Mutations in a minibinder against SecB

The target is preprotein translocase subunit SecB from Flavobacteriaceae.

Target sequence: MSEEKPFNFQIKGIEILDTSIVRPKNRIDGNTVFGFDLQAQHSFNLEKKLVIVTLNIDVLDNNSKDKLGHVNASCLYYVENFKQYFDEKTNTPNLPQGVVTTLNSISISTLRGVMYGIFRGTFLNGAILPVVNPNMQIKR

Starting binder sequence: NEYTLVADYRIDQDGNATFEGVEIKDKDNKVVLKAPAKNKKGQKVTVSVSLDGVVTVSLENGPPFTIKADDPKAQEKLKKFLQ

Here is the predicted structure of the unmutated complex.
């Protein structure tokens, strides 16, 4: 018999830090396939008990690899048992992989909606961030 | 003296994510260490970093190897371990 410690959190904010749309070098038409490069960063605000997931997402023309757009945004999570996930004595985050996967998945899903809104009415209207496989290898 | 871990993924239109590796950045957002997703033998590379720069690296659940992010030879030591 094992006891799991519950992971209780609330999303407290979404902060759009930077957006861009880049004039394409090649024509964008119905044959264009969009690709995405994603970077994820985790940081901590001890005073406010926040885990902050910051995403940088480039939108690419998948054939040419030309950058077509970019979004940088943060998802802020208030974590009820914050000290359980951060060791103040060693200054080391202690996030289990399941927690990392969960926060990354929620953050990516959130940014799908944000990007859809930002790119609406542009040539990136069809660039929809796909559902991401949650099996990520980042440990925080 | 705050270090962060940045993971690089490529996501195709079918939603398949390919993990390409990690970067460790210092407080000035400068990359101080890069690690691939796998070594040359195809072993999975797992990386973590403390806020004060203690980097822990392991191969496929093997014993961990530690380096300091501010070590000027950190990248060299990592390359040797990943061989």
């Amino acid at each position: 018999m094992s006891e799991e410690k519950p992971f209780n959190f609330q999303i407290k904010g979404i902060e759009i830090l930077d957006t861009s749309i880049v004039r394409p070098k090649n024509r964008i038409d119905g044959n264009t396939v969009f690709g995405f490069d994603l970077q994820a960063q985790h940081s901590f605000n001890l005073e406010k008990k926040l885990v902050i997931v910051t995403l940088n997402i480039d939108v690419l023309d998948n054939n040419s690899k030309d950058k077509l757009g970019h979004v940088n945004a943060s998802c802020l999570y208030y974590v009820e048992n914050f000290k359980q996930y951060f060791d103040e004595k060693t200054n080391t985050p202690n996030l289990p992989q399941g927690v990392v996967t969960t926060l990354n998945s929620i953050s990516i899903s959130t940014l799908r909606g944000v990007m859809y809104g930002i790119f609406r009415g542009t040539f990136l209207n069809g660039a929809i961030l796909p559902v991401v496989n949650p099996n990520m290898q980042i440990k925080r | 003296n705050e270090y962060t871990l940045v993971a690089d993924y490529r996501i195709d239109q079918d939603g398949n994510a390919t993990f390409e590796g990690v970067e460790i950045k210092d407080k000035d957002n400068k990359v101080v260490l890069k690690a691939p997703a796998k070594n040359k033998k195809g072993q999975k590379v797992t990386v973590s970093v403390s806020l004060d720069g203690v980097v822990t690296v392991s191969l496929e659940n093997g014993p961990p190897f530690t380096i300091k992010a501010d070590d000027p030879k950190a990248q060299e030591k990592l390359k040797k371990f990943l061989q």

All structures and binding changes here are computed predictions, not laboratory measurements.

1. The binder receives R10H and T46N. Arg10, on its first strand, forms a salt bridge with target Asp37, while Thr46 makes no steady contact. The pair likely makes the binder tighter than the starting design and becomes the incumbent. His10 hydrogen-bonds to target Asp37 and the Phe36 backbone, and Asn46 grazes target Lys139. Histidine's added backbone bond may help, though the mutations are not separated here.

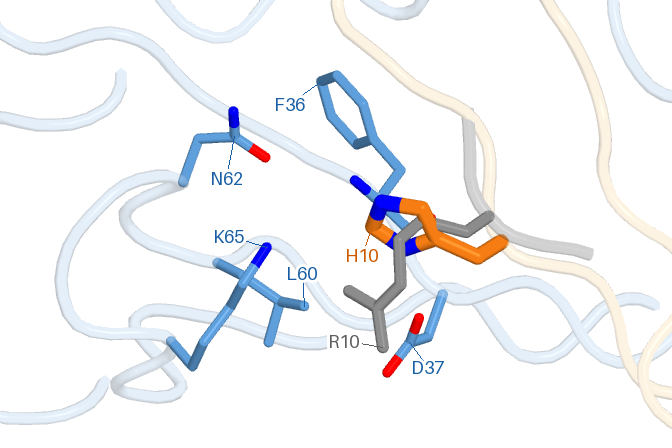
R10H near target Phe36, Asp37 and Asn62, with the old side chain gray, the new one orange and target residues blue. These views use one predicted model apiece and draw its polar contacts as dashes; the discussion ignores those that don't recur across predictions.

2. D14E lengthens a binder loop residue that only brushes target Val131. Predicted affinity holds steady, and the incumbent stays. Glu14 touches Val131 just as lightly, so the extra length apparently finds nothing to engage.

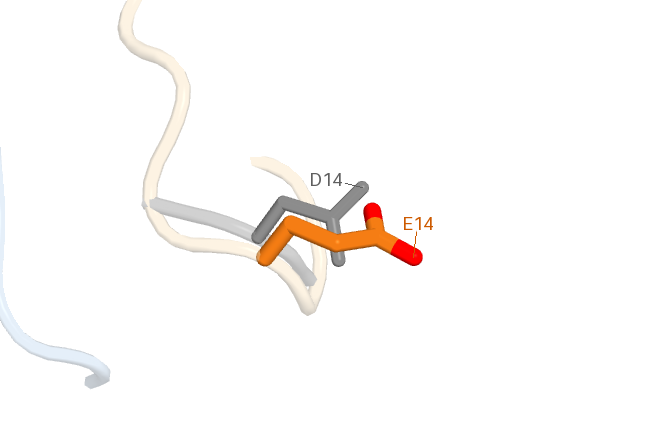
D14E, with no target residue close enough to be drawn.

3. D12N and N46D alter binder residues in faint contact with target Pro130 and Lys139, respectively. Versus the incumbent, this design is predicted to bind worse. Asn12 remains marginal, and Asp46 gains a salt bridge to target Arg140, but binder Thr4 loses its hydrogen bond to target Gln41. A new charge pair evidently does not guarantee a net gain.

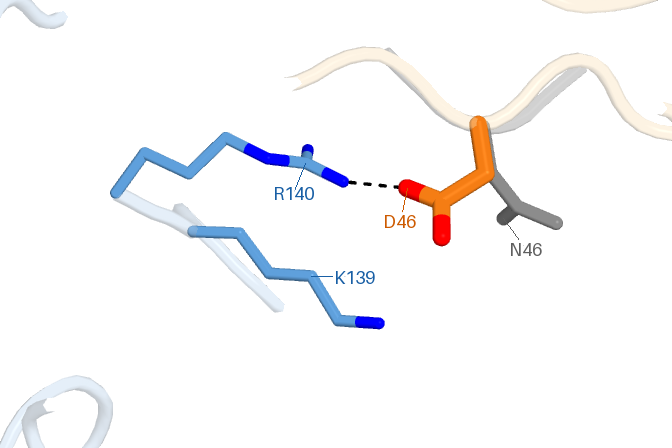
N46D with target Lys139 and Arg140.

4. D12P is combined with Q13F. Binder Asp12 skims target Pro130, and loop residue Gln13 rests against target Val33 and hydrogen-bonds to Asn62. The variant loses predicted affinity and is dropped. It has no reliably modelled pose, so its contacts are unknown. Proline could distort the strand's end, and phenylalanine cannot supply glutamine's side-chain hydrogen bond.

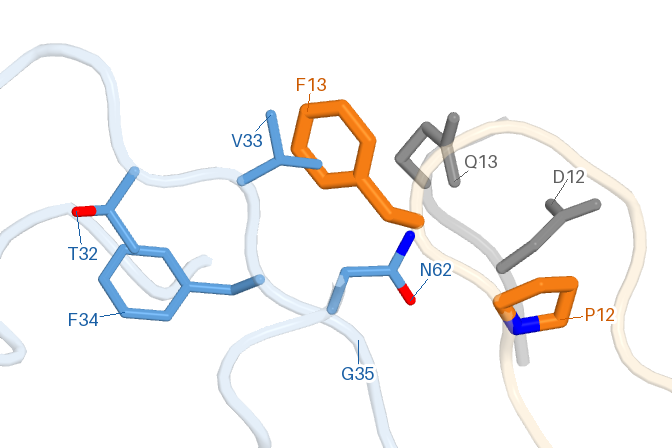
Q13F and D12P laid onto the earlier design's pose, near target Val33, Phe34 and Asn62.

5. H10Q replaces the binder histidine that hydrogen-bonds to target Phe36 and Asp37. The variant shows reduced predicted binding, leaving the incumbent in place. Gln10 hardly reaches either residue, and binder Tyr9 loses contacts with target Met136 and Gln137. Polarity alone seems insufficient, and histidine's rigid ring may position its hydrogen-bonding groups better.

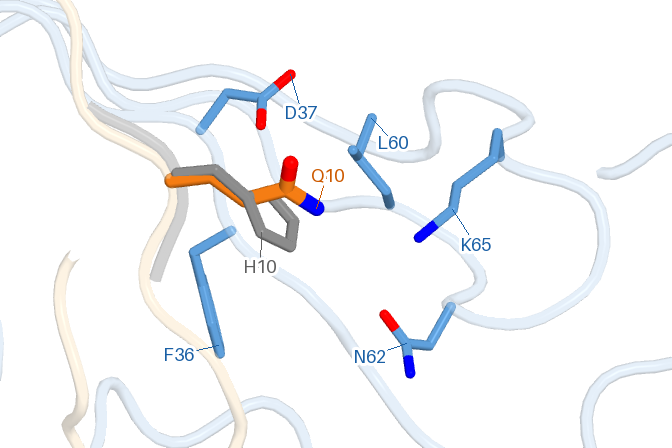
H10Q near target Phe36, Asp37 and Asn62.

6. I11V and L51K change two hydrophobic binder residues. Ile11 pairs backbones with target Phe36 and lies against Leu38, Pro130 and Val132. Leu51, in a loop, contacts target Phe86 and pairs backbones with Asn91. The mutations likely make the binder much looser than the incumbent and are discarded. No dependable pose emerges. Either a smaller side chain at 11 or a charge beside Phe86 could weaken nonpolar packing.

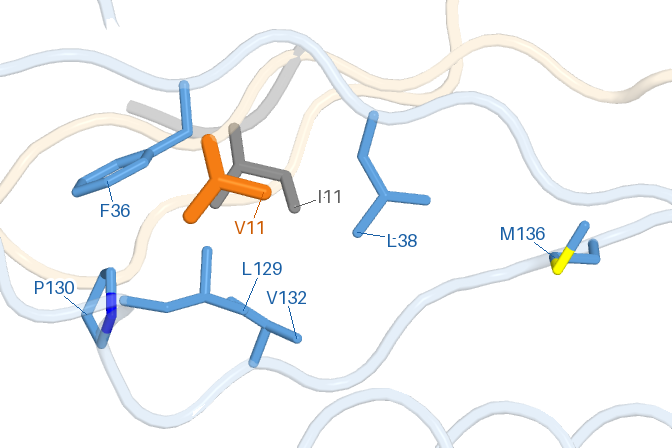
I11V among target Phe36, Leu38, Pro130 and Val132.

7. H10R restores the binder's original arginine, and V49I enlarges a fourth-strand residue. His10 bonds to target Phe36 and Asp37, whereas Val49 grazes target Thr92 and Pro93. Predicted affinity falls sharply, and the incumbent stands. The pose is too uncertain to interpret. Losing histidine's bonds is a plausible cause, but this design cannot apportion the effect.

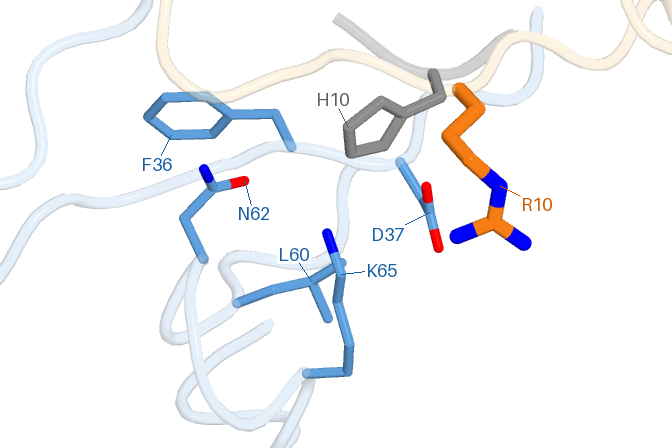
H10R laid onto the earlier design's pose, near target Phe36, Asp37 and Asn62.

8. E2N removes a charge near the binder's N-terminus, where Glu2 brushes target Phe44. The design is predicted to bind better and becomes the incumbent. Asn2 has no persistent target contact, and binder Tyr9 stops packing against target Leu38. These contacts do not explain the gain.

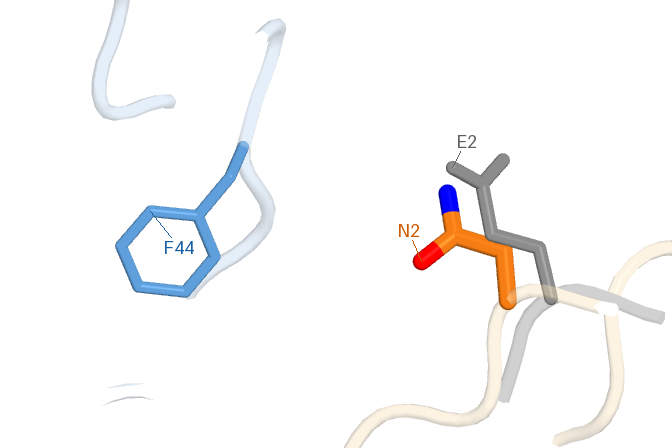
E2N beside target Phe44.

9. H10R is now made alone, again replacing the binder's hydrogen-bond partner for target Phe36 and Asp37. The variant loses much of its predicted affinity and is rejected. Arg10 recovers the Asp37 salt bridge without the Phe36 backbone bond, while binder Gln13 and Glu23 lose contact with target Val33 and Gln39, respectively. With design 5, this suggests that histidine's compact fit matters more than a full positive charge.

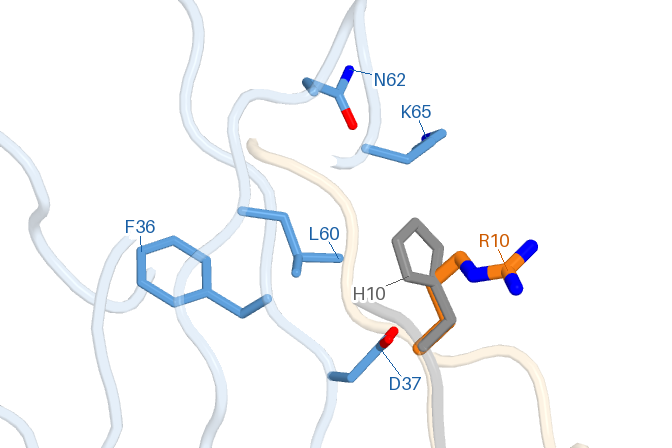
H10R near target Phe36, Asp37 and Asn62.

10. A7D and D8R alter neighbors on the binder's first strand. Ala7 pairs backbones with target Ala40, and Asp8 hydrogen-bonds to and lies against target Gln39. The variant shows improved predicted binding and takes over as incumbent. Asp7 keeps the pairing and adds a salt bridge to target Arg140, while Arg8 retains only the packing. Binder Leu5 and Tyr9 gain contacts along target Ile138 to Arg140, although Ile11 loses target Val132. A better hold on the target's C-terminal tail may underlie the pair's advantage.

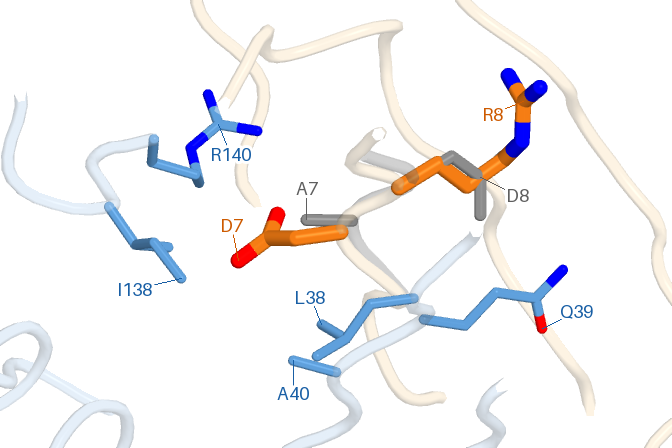
A7D and D8R with target Gln39, Ala40, Ile138 and Arg140.

11. Q13R, G15M and S50D enter the binder together. Gln13 rests on target Val33, Gly15 pairs backbones with target Asn133, and Ser50 skims target Thr90 to Thr92. They likely make the binder far looser, so the incumbent remains. Arg13 makes only glancing contacts, Met15 trades the backbone bond for packing on target Val131, and Asp50 has no steady partner. Binder His10, Asn16 and Leu51 also lose hydrogen bonds, suggesting widespread disruption.

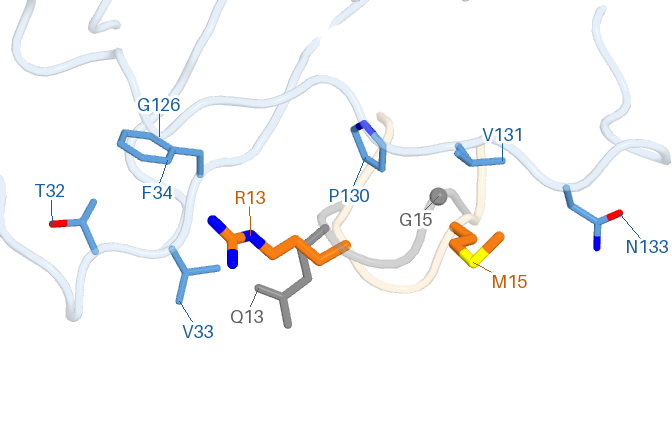
G15M and Q13R near target Val33, Pro130, Val131 and Asn133.

12. L5Y and Y9N modify the binder's first strand. Leu5 lies against target Arg140, while Tyr9 contacts target Leu38, Ile138 and Lys139, bonding to the backbones of Leu38 and Lys139. Predicted affinity falls, and neither mutation is kept. Tyr5 still meets Arg140, but Asn9 retains only the Leu38 backbone pairing and Ile138 packing. Asparagine is probably too short to span the site.

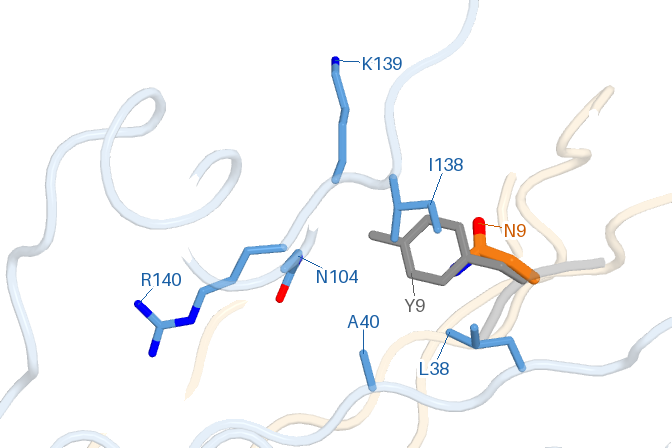
Y9N near target Leu38, Ile138 and Lys139.

13. D12S accompanies N16W. Binder Asp12 grazes target Pro130, and second-strand Asn16 hydrogen-bonds to target Asn133 and contacts Met136. Versus the incumbent, the design is expected to bind worse and is set aside. Ser12 stays peripheral, Trp16 finds no stable contact, and binder Tyr9 loses its bond to target Lys139. Tryptophan may be too bulky for this polar contact.

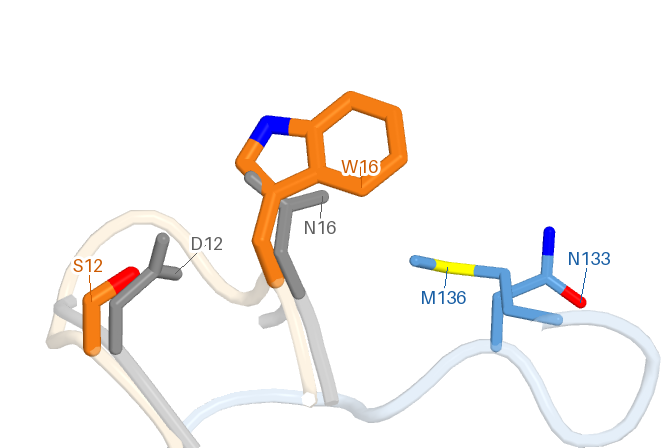
N16W and D12S, with target Asn133 and Met136.

14. The binder takes Q13L, E23D and L51D. Gln13 contacts target Val33, Glu23 brushes target Gln39, and Leu51 engages target Phe86 and Asn91. The variant loses predicted affinity and is not retained. Leu13 preserves its packing, Asp23 loses touch, and Asp51 merely grazes Asn91. Binder Thr4 and His10 also lose contacts. As in design 6, a charge at 51 may suit the aromatic Phe86 poorly, though neither design isolates it.

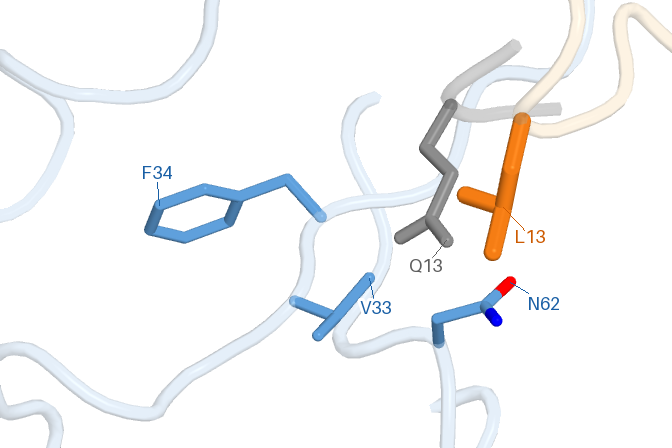
Q13L with target Val33, Phe34 and Asn62.

15. T4S, I11L and V49I are conservative binder mutations. Thr4 hydrogen-bonds to target Gln41, Ile11 pairs with target Phe36 and contacts Leu38 and Pro130, and Val49 skims target Thr92 and Pro93. The variant shows reduced predicted binding, and the incumbent holds. Ser4 and Ile49 reproduce the old contacts, whereas Leu11 shifts from target Leu38 to Leu129. Isoleucine's shape may therefore matter at 11, consistent with design 6.

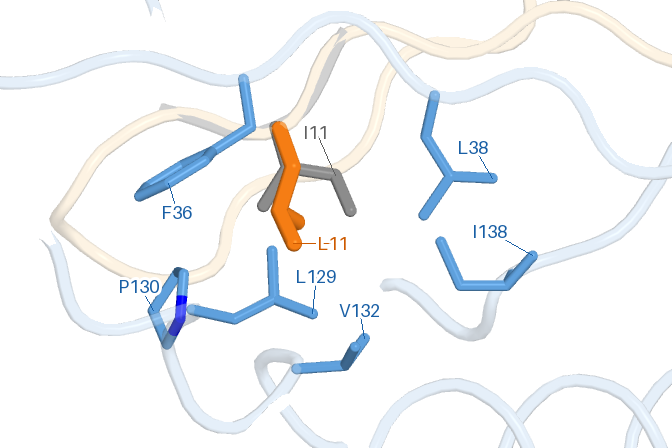
I11L among target Phe36, Leu38, Leu129 and Pro130.

16. E20L, K25L and V45D change the binder's second and fourth strands. Glu20 sits near the like-charged target Asp37, Lys25 brushes target Gln39 and Gln41, and Val45 has no steady contact. The trio likely makes the binder tighter and becomes the incumbent. Leu20 and Asp45 have no lasting partners, Leu25 grazes Gln41, and binder Asn29 gains a hydrogen bond to Gln41. Relief of repulsion at Asp37 may contribute, but no mutation is isolated.

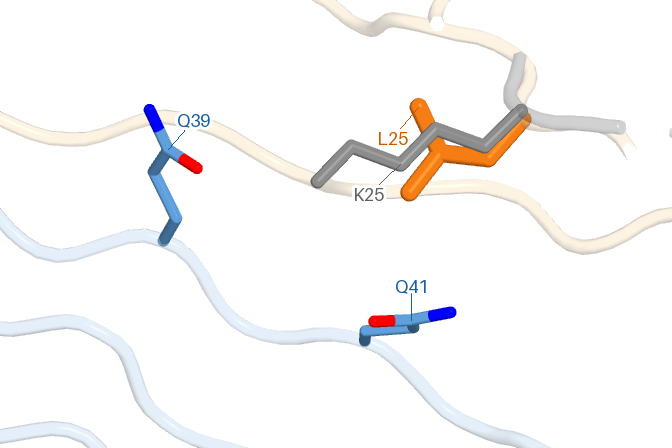
K25L with target Gln39 and Gln41.

Design 16 is the best overall, with a confidently modelled interface and far stronger predicted binding than the start. It carries E2N, A7D, D8R, R10H, E20L, K25L, V45D and T46N.

Final binder sequence: NNYTLVDRYHIDQDGNATFLGVEILDKDNKVVLKAPAKNKKGQKDNVSVSLDGVVTVSLENGPPFTIKADDPKAQEKLKKFLQ

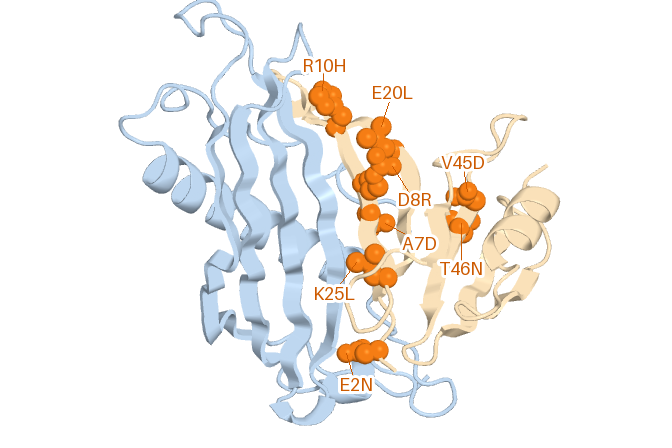
The final complex, with the target pale blue, the binder pale orange and side chains that differ from the start as orange spheres.

The predictions favor a binder strand whose residues 7, 9 and 11 pair backbones with target Ala40, Leu38 and Phe36. The clearest side-chain preference is histidine at binder position 10, bonding to target Phe36, Asp37 and Asn62, rather than arginine or glutamine. Combined mutations more tentatively support tyrosine at 9 to reach the target's tail, isoleucine at 11 against target Leu38, Pro130 and Val132, and leucine at 51 against target Phe86. Aspartate suits position 7, although its salt bridge to target Arg140 is not seen in the final model. Small polar binder residues complete the interface, with Thr4 and Asn29 bonding to target Gln41 and Asp52 to target Asn91. The predictions also lean against charge at binder position 51, bulk at 15 or 16, and an acid at 20 beside target Asp37.